# Nanobody mutations against a STAS domain-containing protein

The target is a STAS domain-containing protein from Comamonadaceae.

Target sequence: MELDFRIEQKDAFAVVRVEGEPSLGQFQSFIQLMAVETSGWNVKRVLFDLRGVRSLTTFTEHYSVGEEAARQLRHLHRIASVVPADRITRASEKTAQASGLNLRVFTDEGPRSSGCSRERAAREFVAGRK

Starting nanobody, numbered sequentially along the chain: EVQLVESGGGLVQPGGSLRLSCAASGRTISTYTLAWYRQAPGKGRELVAGISSIGNAEYADSVKGRFTISRDNAKNTLYLQMNSLRPEDTAVYYCVAIPSLAGGPETLSSRDDPYWGQGTLVTVSS

The two are predicted to dock like this:
Amino acid sequence: MELDFRIEQKDAFAVVRVEGEPSLGQFQSFIQLMAVETSGWNVKRVLFDLRGVRSLTTFTEHYSVGEEAARQLRHLHRIASVVPADRITRASEKTAQASGLNLRVFTDEGPRSSGCSRERAAREFVAGRK
Amino acid sequence: EVQLVESGGGLVQPGGSLRLSCAASGRTISTYTLAWYRQAPGKGRELVAGISSIGNAEYADSVKGRFTISRDNAKNTLYLQMNSLRPEDTAVYYCVAIPSLAGGPETLSSRDDPYWGQGTLVTVSS
């Protein structure tokens, strides 16, 4: 399968770890499935760990992902996405936020960023107070 | 451990109908989110339909109005009714079960991977 995932629940949020080389359509299918899965959750805060996703590297693909997230995940109160260090990432965040979704993308845009730093920041966002 | 076995696939003419079943064993799946995926020859897997533990269903745009997902928790079974079949529906259809976190008091810890069946082939051809 071009995309695998696993789900972990923490006290205040859930973590969904994703890996593989999905096409855009396959990743959109995954978002749709997550909408079904999360629609019944008591927890409305989710961290998507996308560091294992080795495809979807273009601006247009990221824009489309942001649109799908905005269509499907509005019931979630906070969403963090942790992405590979070398990704151009702001398109999905900007697109989702423009539609009112509380989603932030965590990447190595600064020289001090690391995988651990990205995940820690994402966890603080989904677990923290506004 | 959950094992999923699909059945009900076959050859059908365009406009025809088929009903797929997915029997689960090993554990009761009443609290699981269930889904059907399909994989056409030479293509990747795509979502067809999903149904939550409380019965909320969603469908891919390409099958809305033609396919109906349902579940029978007493029989530990997932169904897909496929009507008005088209050649583009030709694919191997897979059952998926996702352990649901809804209402659970404890962390579903280190390994909560989805379970996949082995697939059943549906061919829609004249």
């Amino acid at each position: 399968m071009e995309l695998d995932f696993r789900i972990e629940q923490k006290d205040a949020f859930a973590v969904v770890r994703v890996e593989g080389e999905p096409s855009l359509g396959q990743f959109q299918s995954f978002i749709q499935l997550m909408a079904v899965e999360t629609s019944g959750w008591n927890v409305k805060r989710v961290l998507f760990d996308l560091r294992g996703v080795r495809s979807l590297t273009t601006f247009t693909e990221h824009y489309s992902v942001g649109e799908e997230a905005a269509r499907q995940l509005r019931h979630l109160h906070r969403i963090a996405s942790v992405v590979p260090a070398d990704r151009i990432t702001r398109a999905s965040e900007k697109t989702a936020q423009a539609s009112g979704l509380n989603l932030r993308v965590f990447t190595d845009e600064g020289p001090r960023s690391s995988g651990c730093s990205r995940e820690r920041a994402a966890r603080e966002f989904v677990a923290g107070r506004k | 451990e959950v094992q999923l076995v699909e059945s009900g696939g076959g050859l059908v003419q365009p406009g025809g109908s088929l009903r797929l079943s997915c029997a689960a064993s090993g554990r009761t799946i009443s609290t699981y989110t269930l889904a059907w995926y399909r994989q056409a020859p030479g293509k990747g897997r795509e979502l067809v339909a999903g149904i939550s533990s409380i019965g909320n269903a969603e469908y891919a745009d390409s099958v809305k109005g033609r396919f109906t997902i349902s579940r029978d928790n007493a029989k530990n079974t997932l169904y897909l009714q496929m009507n008005s079949l088209r050649p583009e529906d030709t694919a191997v259809y897979y059952c998926v079960a996702i352990p649901s976190l809804a209402g659970g008091p404890e962390t579903l810890s280190s390994r909560d991977d989805p379970y996949w069946g082995q697939g059943t082939l549906v061919t829609v051809s004249s």

All structures and binding effects described here are computed, and none has been measured.

## S52L/P99D

S52L/P99D is predicted to weaken binding severely relative to the starting design, which serves as the template until a variant betters it. Binder S52, in CDR2, only grazes target V36 and S39, and P99, in CDR3, lies at the edge of target E37. The variant cannot be placed reliably on the target, so its contacts are unknown. Leucine may crowd the target helix, or aspartate may repel E37 while removing the proline's restraint on the loop. Neither mutation is kept.

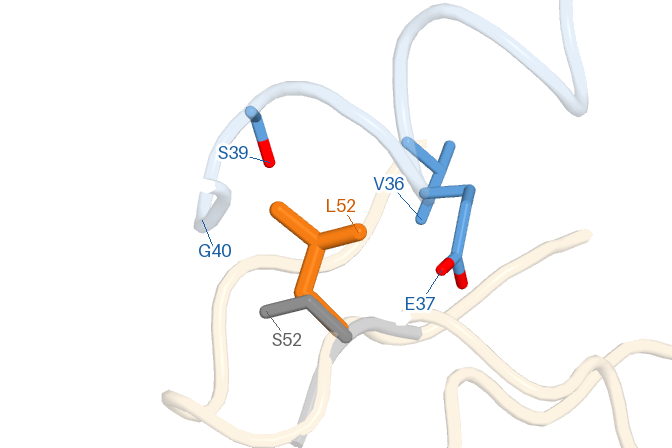
S52L is laid onto the template's pose, with the old side chain gray, the new one orange and target V36, E37, S39 and G40 blue. The close-ups each come from a single predicted structure, whose polar contacts are dashed; the discussion ignores those that don't recur across predictions.

## G50D/L108Y

The expected effect of G50D/L108Y is much weaker binding. In the template, G50 of CDR2 sits lightly against target V36, and L108 of CDR3 just reaches target Q9. Again no dependable pose emerges. Replacing glycine with a charged group beside a nonpolar valine is a plausible cost, although the larger tyrosine could also contribute. The template stays.

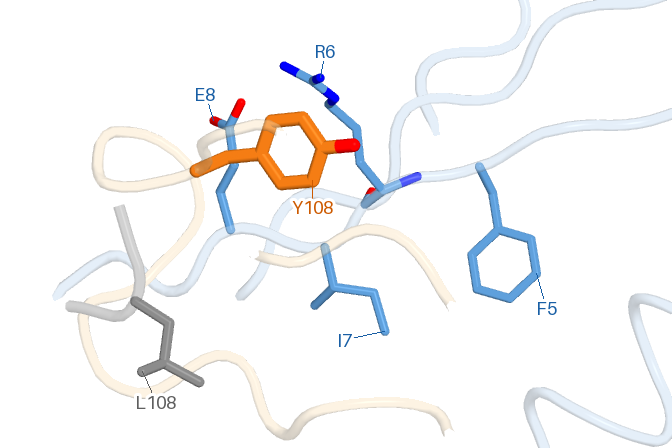
L108Y is overlaid on the template's pose near target F5, R6, I7 and E8.

## N56R/S110Y

N56R/S110Y yields a binder predicted to grip the target about as firmly as the template does. In CDR2, arginine rests against target S39, where asparagine only brushed V36 and S39. In CDR3, tyrosine makes a faint contact with target R6, where serine had no steady partner. Elsewhere, binder D113 loses its salt bridge to R6. The small gains may offset that loss, and the pair is not carried forward.

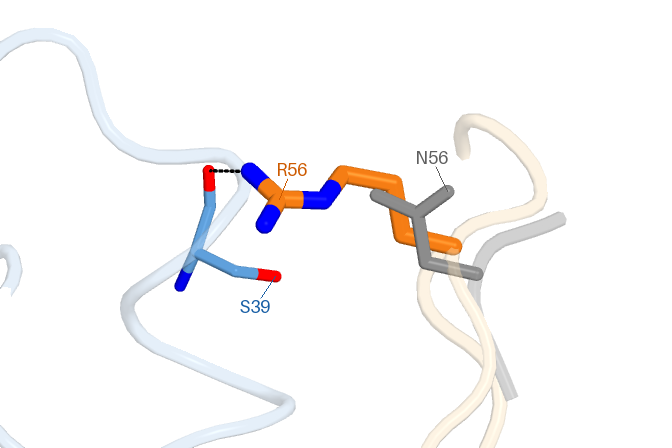
N56R is shown beside target S39.

## T33N/I98W

T33N/I98W sharply weakens predicted binding. Both positions are well engaged in the template: T33 of CDR1 lies against target E37 and hydrogen bonds to it, while I98 of CDR3 contacts target F5, L33 and E37. The variant has no trustworthy pose. Tryptophan may be too large for this space, and asparagine may not reproduce the threonine's hydrogen bond, but their effects cannot be separated. Both are dropped.

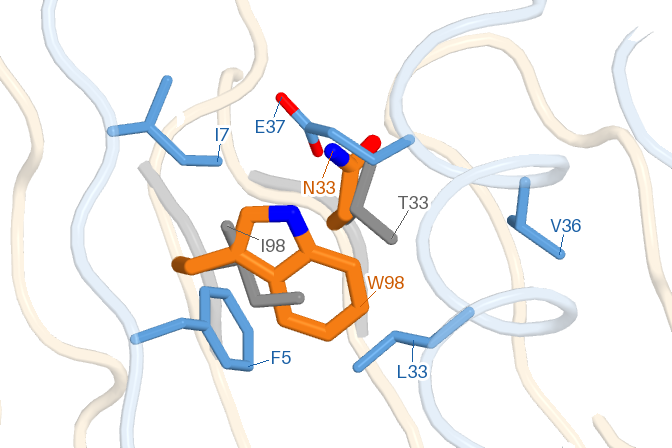
I98W and T33N are laid onto the template's pose among target F5, I7, L33, V36 and E37.

## I98L/E106K

The predicted effect of I98L/E106K is that binding gets stronger. Both mutations lie in CDR3, and the pose shifts. L98 keeps only target L33 among the isoleucine's partners. K106 forms a backbone-to-backbone hydrogen bond with target Q9, whereas the glutamate had no lasting contact. Binder L101 gains backbone hydrogen bonds to target Q9 and E37, and binder T107 settles against target E8. In exchange, binder T33 loses its packing against E37, binder Y37 leaves L33, and binder D113 gives up its salt bridge to target R6.

CDR3 appears to benefit from lying along the target strand. Replacing a negative charge with a positive one near the acidic E8 could ease that approach, though neither mutation is tested alone. This variant becomes the template.

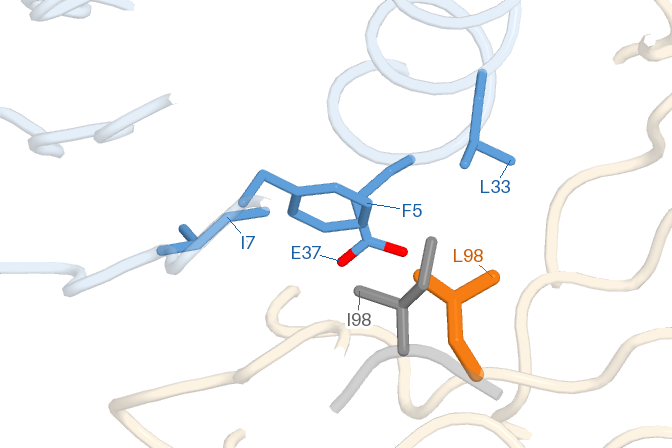
I98L is shown with target F5, I7, L33 and E37.

## E58F/R111K

E58F/R111K gives a binder expected to hold the target far less firmly than the new template. E58, in CDR2, contacts target V36 and hydrogen bonds to target Q72. Phenylalanine lies against target A35, V36 and Q72 but cannot make that bond. In CDR3, lysine keeps the arginine's contact with target D4 without the salt bridge. Binder L47 also loses packing against target S29 and L33, as does binder L101 against target Q9. Lost polar bonds and poorer seating may together outweigh the ring's added surface. The template is unchanged.

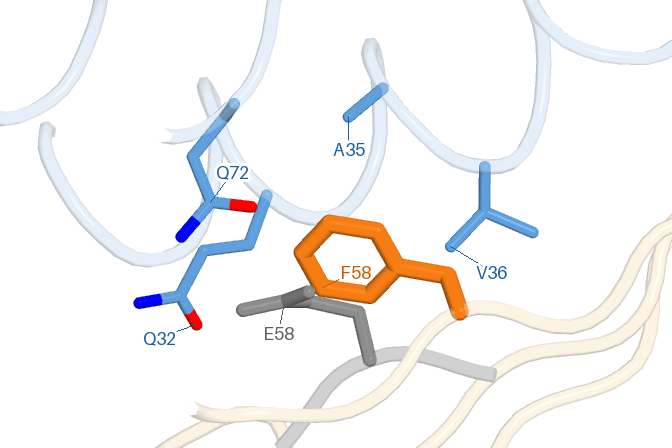
E58F is shown with target Q32, A35, V36 and Q72.

## E58T/L108Q

E58T/L108Q has essentially no effect on predicted binding. The shorter T58 loses the bond to target Q72 and only skims target V36 and S39. Q108 gives up the leucine's packing and backbone pairing with target I7. The pose shifts, and binder L47 loses its hold on target S29 and L33. Meanwhile, binder Y37 hydrogen bonds to target Q32, and binder S52 and S53 engage target E37. These new helix contacts seem to compensate for the losses, and the template stays.

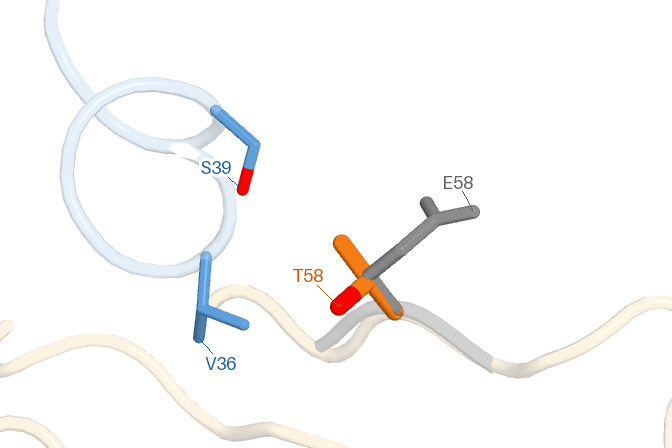
E58T is shown near target V36 and S39, with the old binder laid onto the new pose.

## S100R/K106R

The modelled effect of S100R/K106R is weaker binding. In CDR3, R100 forms a salt bridge with target E37, which serine scarcely reached, and leans on target W41. However, R106 merely rests against target Q9, without the lysine's backbone pairing. Binder L101 loses its packing against Q9 and its backbone bonds to Q9 and E37, and binder R111 comes close to the like charge of target R6. The new salt bridge apparently does not repay the disturbance to the loop. Neither mutation is kept.

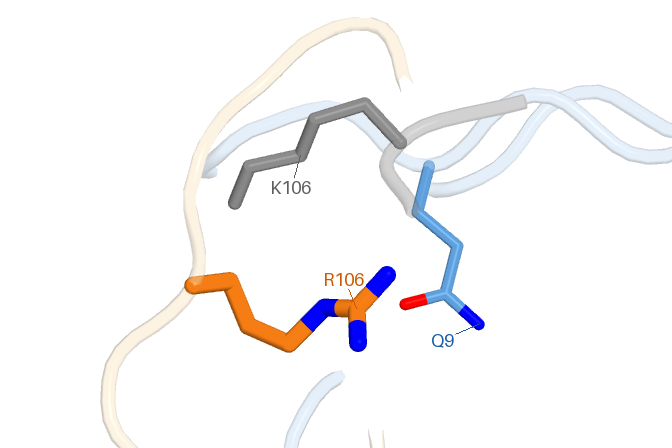
K106R is shown beside target Q9, with the old binder laid onto the new pose.

## N56T/L108F

N56T/L108F yields a binder computed to grip about as firmly as the template. T56 replaces the asparagine's hydrogen bond to target S39 with simple packing. F108 preserves the backbone pairing with target I7, while its side chain meets target F5 instead of I7. Binder Y37 gains contact with target M1, but binder L101 loses its hold on target Q9. The exchange looks even, suggesting that a phenyl ring can fit at position 108. The template is retained.

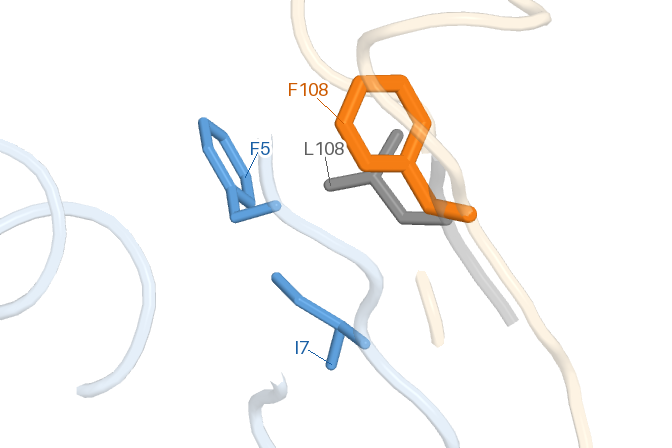
L108F is shown with target F5 and I7.

## L101A/S110M

L101A/S110M is predicted to weaken binding. Binder L101 packs against target I7, Q9 and W41 and makes backbone bonds to target Q9 and E37, linking strand and helix. Alanine retains only a glancing contact with Q9. M110 keeps the backbone pairing with target F5 and spreads onto target L3 and D4, but lacks the serine's side-chain bond to the F5 backbone. Binder A102 and T107 also lose W41 and E8, respectively. Removing the leucine's nonpolar bulk is a likely cause, though the missing hydroxyl may matter too. Both mutations are discarded.

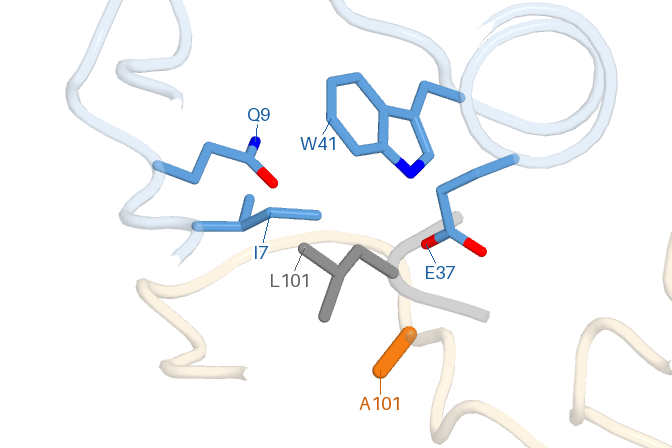
L101A is shown with target I7, Q9, E37 and W41.

## S52R/L108W

The expected effect of S52R/L108W is that binding gets far weaker. In the template, S52 sits against target V36, and L108 both touches target I7 and pairs with its backbone. No reliable pose is found with the larger residues. As with S52L, crowding against the helix is possible, but each enlargement of position 52 comes with another mutation, and tryptophan may itself fit poorly. The template stays.

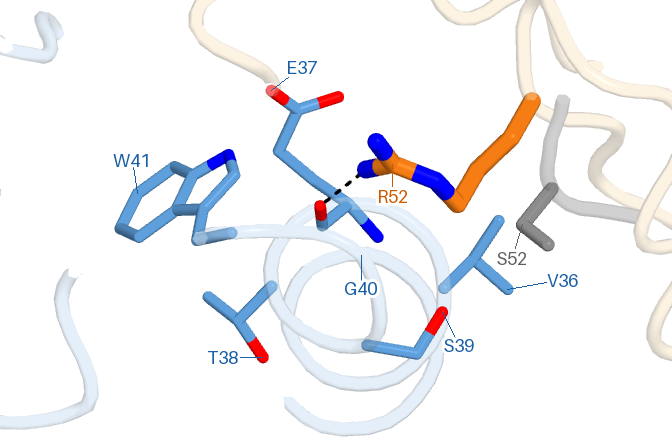
S52R is overlaid on the template's pose beside target residues V36 through W41.

## R111K/P114L

R111K/P114L yields a binder predicted to grip the target much more firmly than the template. P114, late in CDR3, has no steady contact in the template, whereas leucine reaches target F5. K111 stays against target D4 but loses the salt bridge. Binder S100 gains a hydrogen bond to target E37, and binder L101 loses its backbone bond to target Q9.

Leucine suits the nonpolar ring of F5, and removing proline may let the loop settle differently. Because R111K also appears in the much poorer E58F/R111K, P114L is the more plausible source of the gain, although no variant isolates it. Both mutations enter the template.

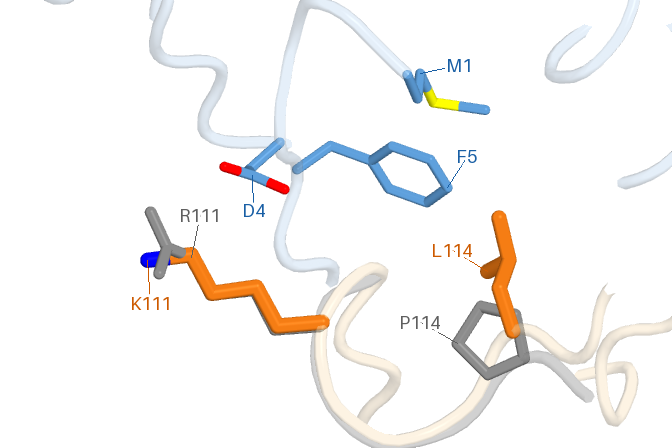
R111K and P114L are shown with target M1, D4 and F5.

## S52G/S109T

S52G/S109T weakens predicted binding. The faint contacts of binder position 52 move from target V36 and S39 to V36 and E37. Those of position 109, in CDR3, move from target F5 and R6 to D4. Binder N56 even gains a hydrogen bond to the V36 backbone, so the contacts do not explain the decline. Glycine's flexibility or threonine's branching might alter the loops. Neither is carried forward.

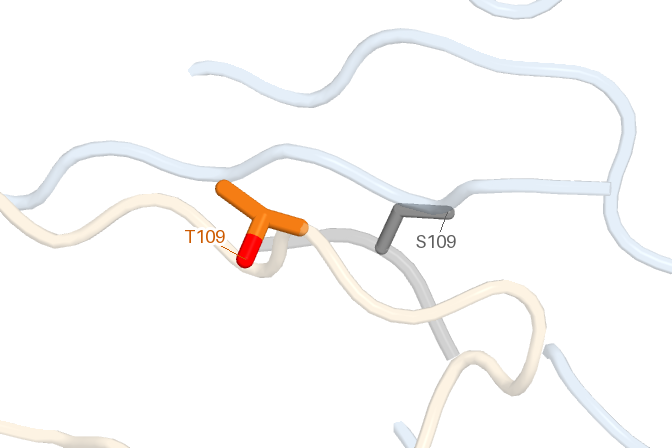
S109T is shown with the old binder laid onto the new pose and no target residue near enough to draw.

## E58D/S100D

The computed effect of E58D/S100D is that binding gets neither clearly stronger nor weaker. The shorter D58 only brushes target V36 and Q72, where glutamate packed against V36. D100 trades the serine's hydrogen bond to target E37 for a close approach of like charges. Binder L98 gains contact with target L33, while binder A102 leaves target G40. Most of these changes look unfavorable, and the contacts do not readily explain the tolerance. The template is unchanged.

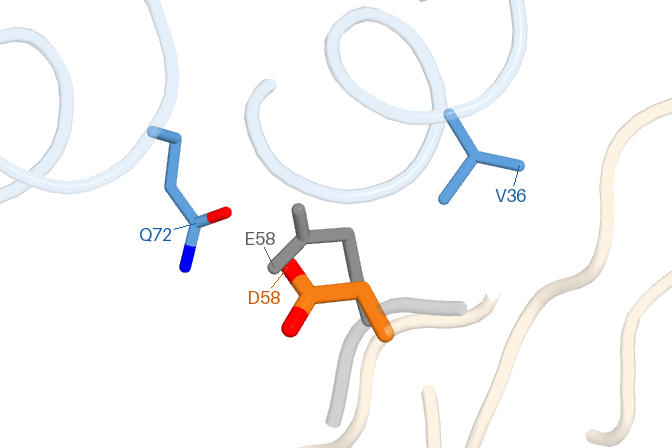
E58D is shown with target V36 and Q72.

## T107S/K111S

T107S/K111S gives a binder expected to hold on about as firmly as the template. S107 lies against target E8 as threonine did, while S111 loses the lysine's contact with target D4. Neither the threonine's methyl group nor a positive charge at position 111 seems essential. The template stays.

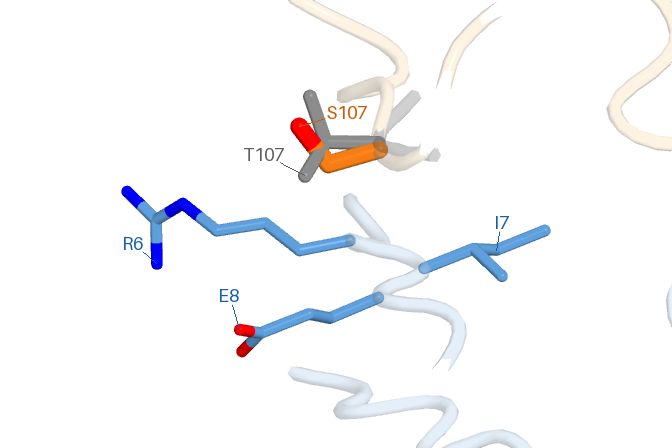
T107S is shown with target R6, I7 and E8.

## L101M/T107Y

L101M/T107Y leaves predicted binding about the same. M101 preserves the leucine's contacts with target I7, Q9, W41 and E37 and restores the backbone bond to Q9, consistent with one long nonpolar residue replacing another. Y107 reaches target R6 as well as E8. Binder E46, L98 and S109 gain contacts with target G25, E37 and R6, respectively. Against this, binder S100 loses its bond to E37 and binder L114 leaves target F5, which may cancel the gains. The pair is not adopted.

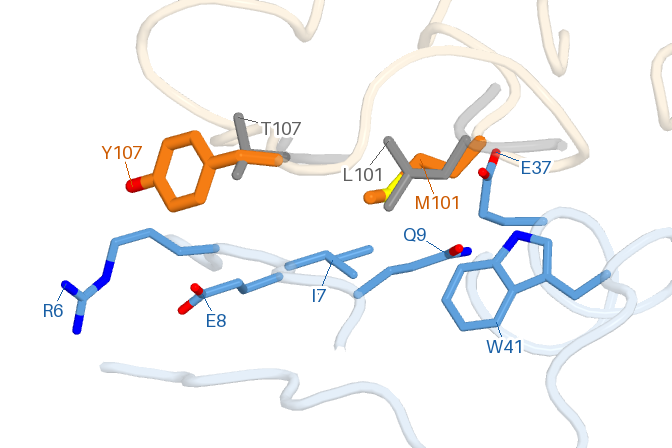
L101M and T107Y are shown with target R6, I7, E8, Q9, E37 and W41.

## The resulting design

The best design carries I98L/E106K/R111K/P114L. It is predicted to bind far better than the starting nanobody, and its interface is modelled with confidence.

Final sequence: EVQLVESGGGLVQPGGSLRLSCAASGRTISTYTLAWYRQAPGKGRELVAGISSIGNAEYADSVKGRFTISRDNAKNTLYLQMNSLRPEDTAVYYCVALPSLAGGPKTLSSKDDLYWGQGTLVTVSS

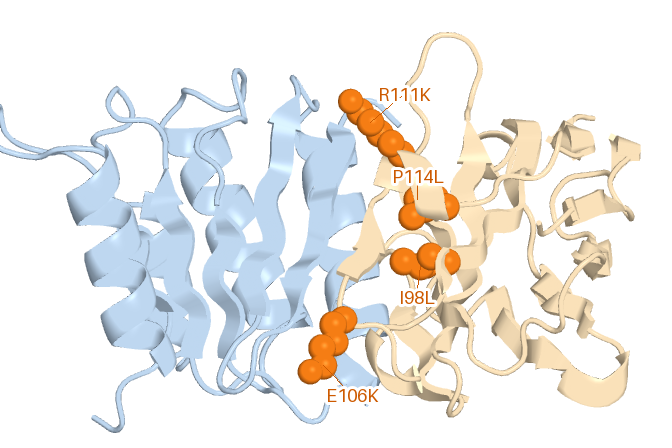
The whole complex is shown with the target pale blue, the binder pale orange and the side chains that differ from the start as orange spheres.

## What the predictions favor

The predictions favor a CDR3 that runs along the target strand, with the backbones of binder K106, L108 and S110 pairing with target Q9, I7 and F5. Nonpolar side chains accompany this pairing: leucine or methionine at binder position 101 against target I7 and W41, leucine or phenylalanine at 108, and leucine at 114 against F5. Serine at 110 adds a hydroxyl bond to the strand, while 107 and 111 accept smaller residues.

On the target helix, binder L47 covers S29, Q32 and L33, and the small polar binder residues T33, S100 and N56 supply hydrogen bonds to target E37 or S39. Binder Y37 and W116 offer aromatic surfaces to target M1. Position 98 appears suited to a medium aliphatic residue, 52 to serine, and 58 to a polar or acidic one.

Because the mutations come in pairs, the cautions are inferences. The predictions argue against bulk at binder positions 52, 58 and 98, aspartate at 50 or 99, and a shortened side chain at 101. They favor preserving the strand pairing and its nonpolar packing over adding salt bridges at their expense.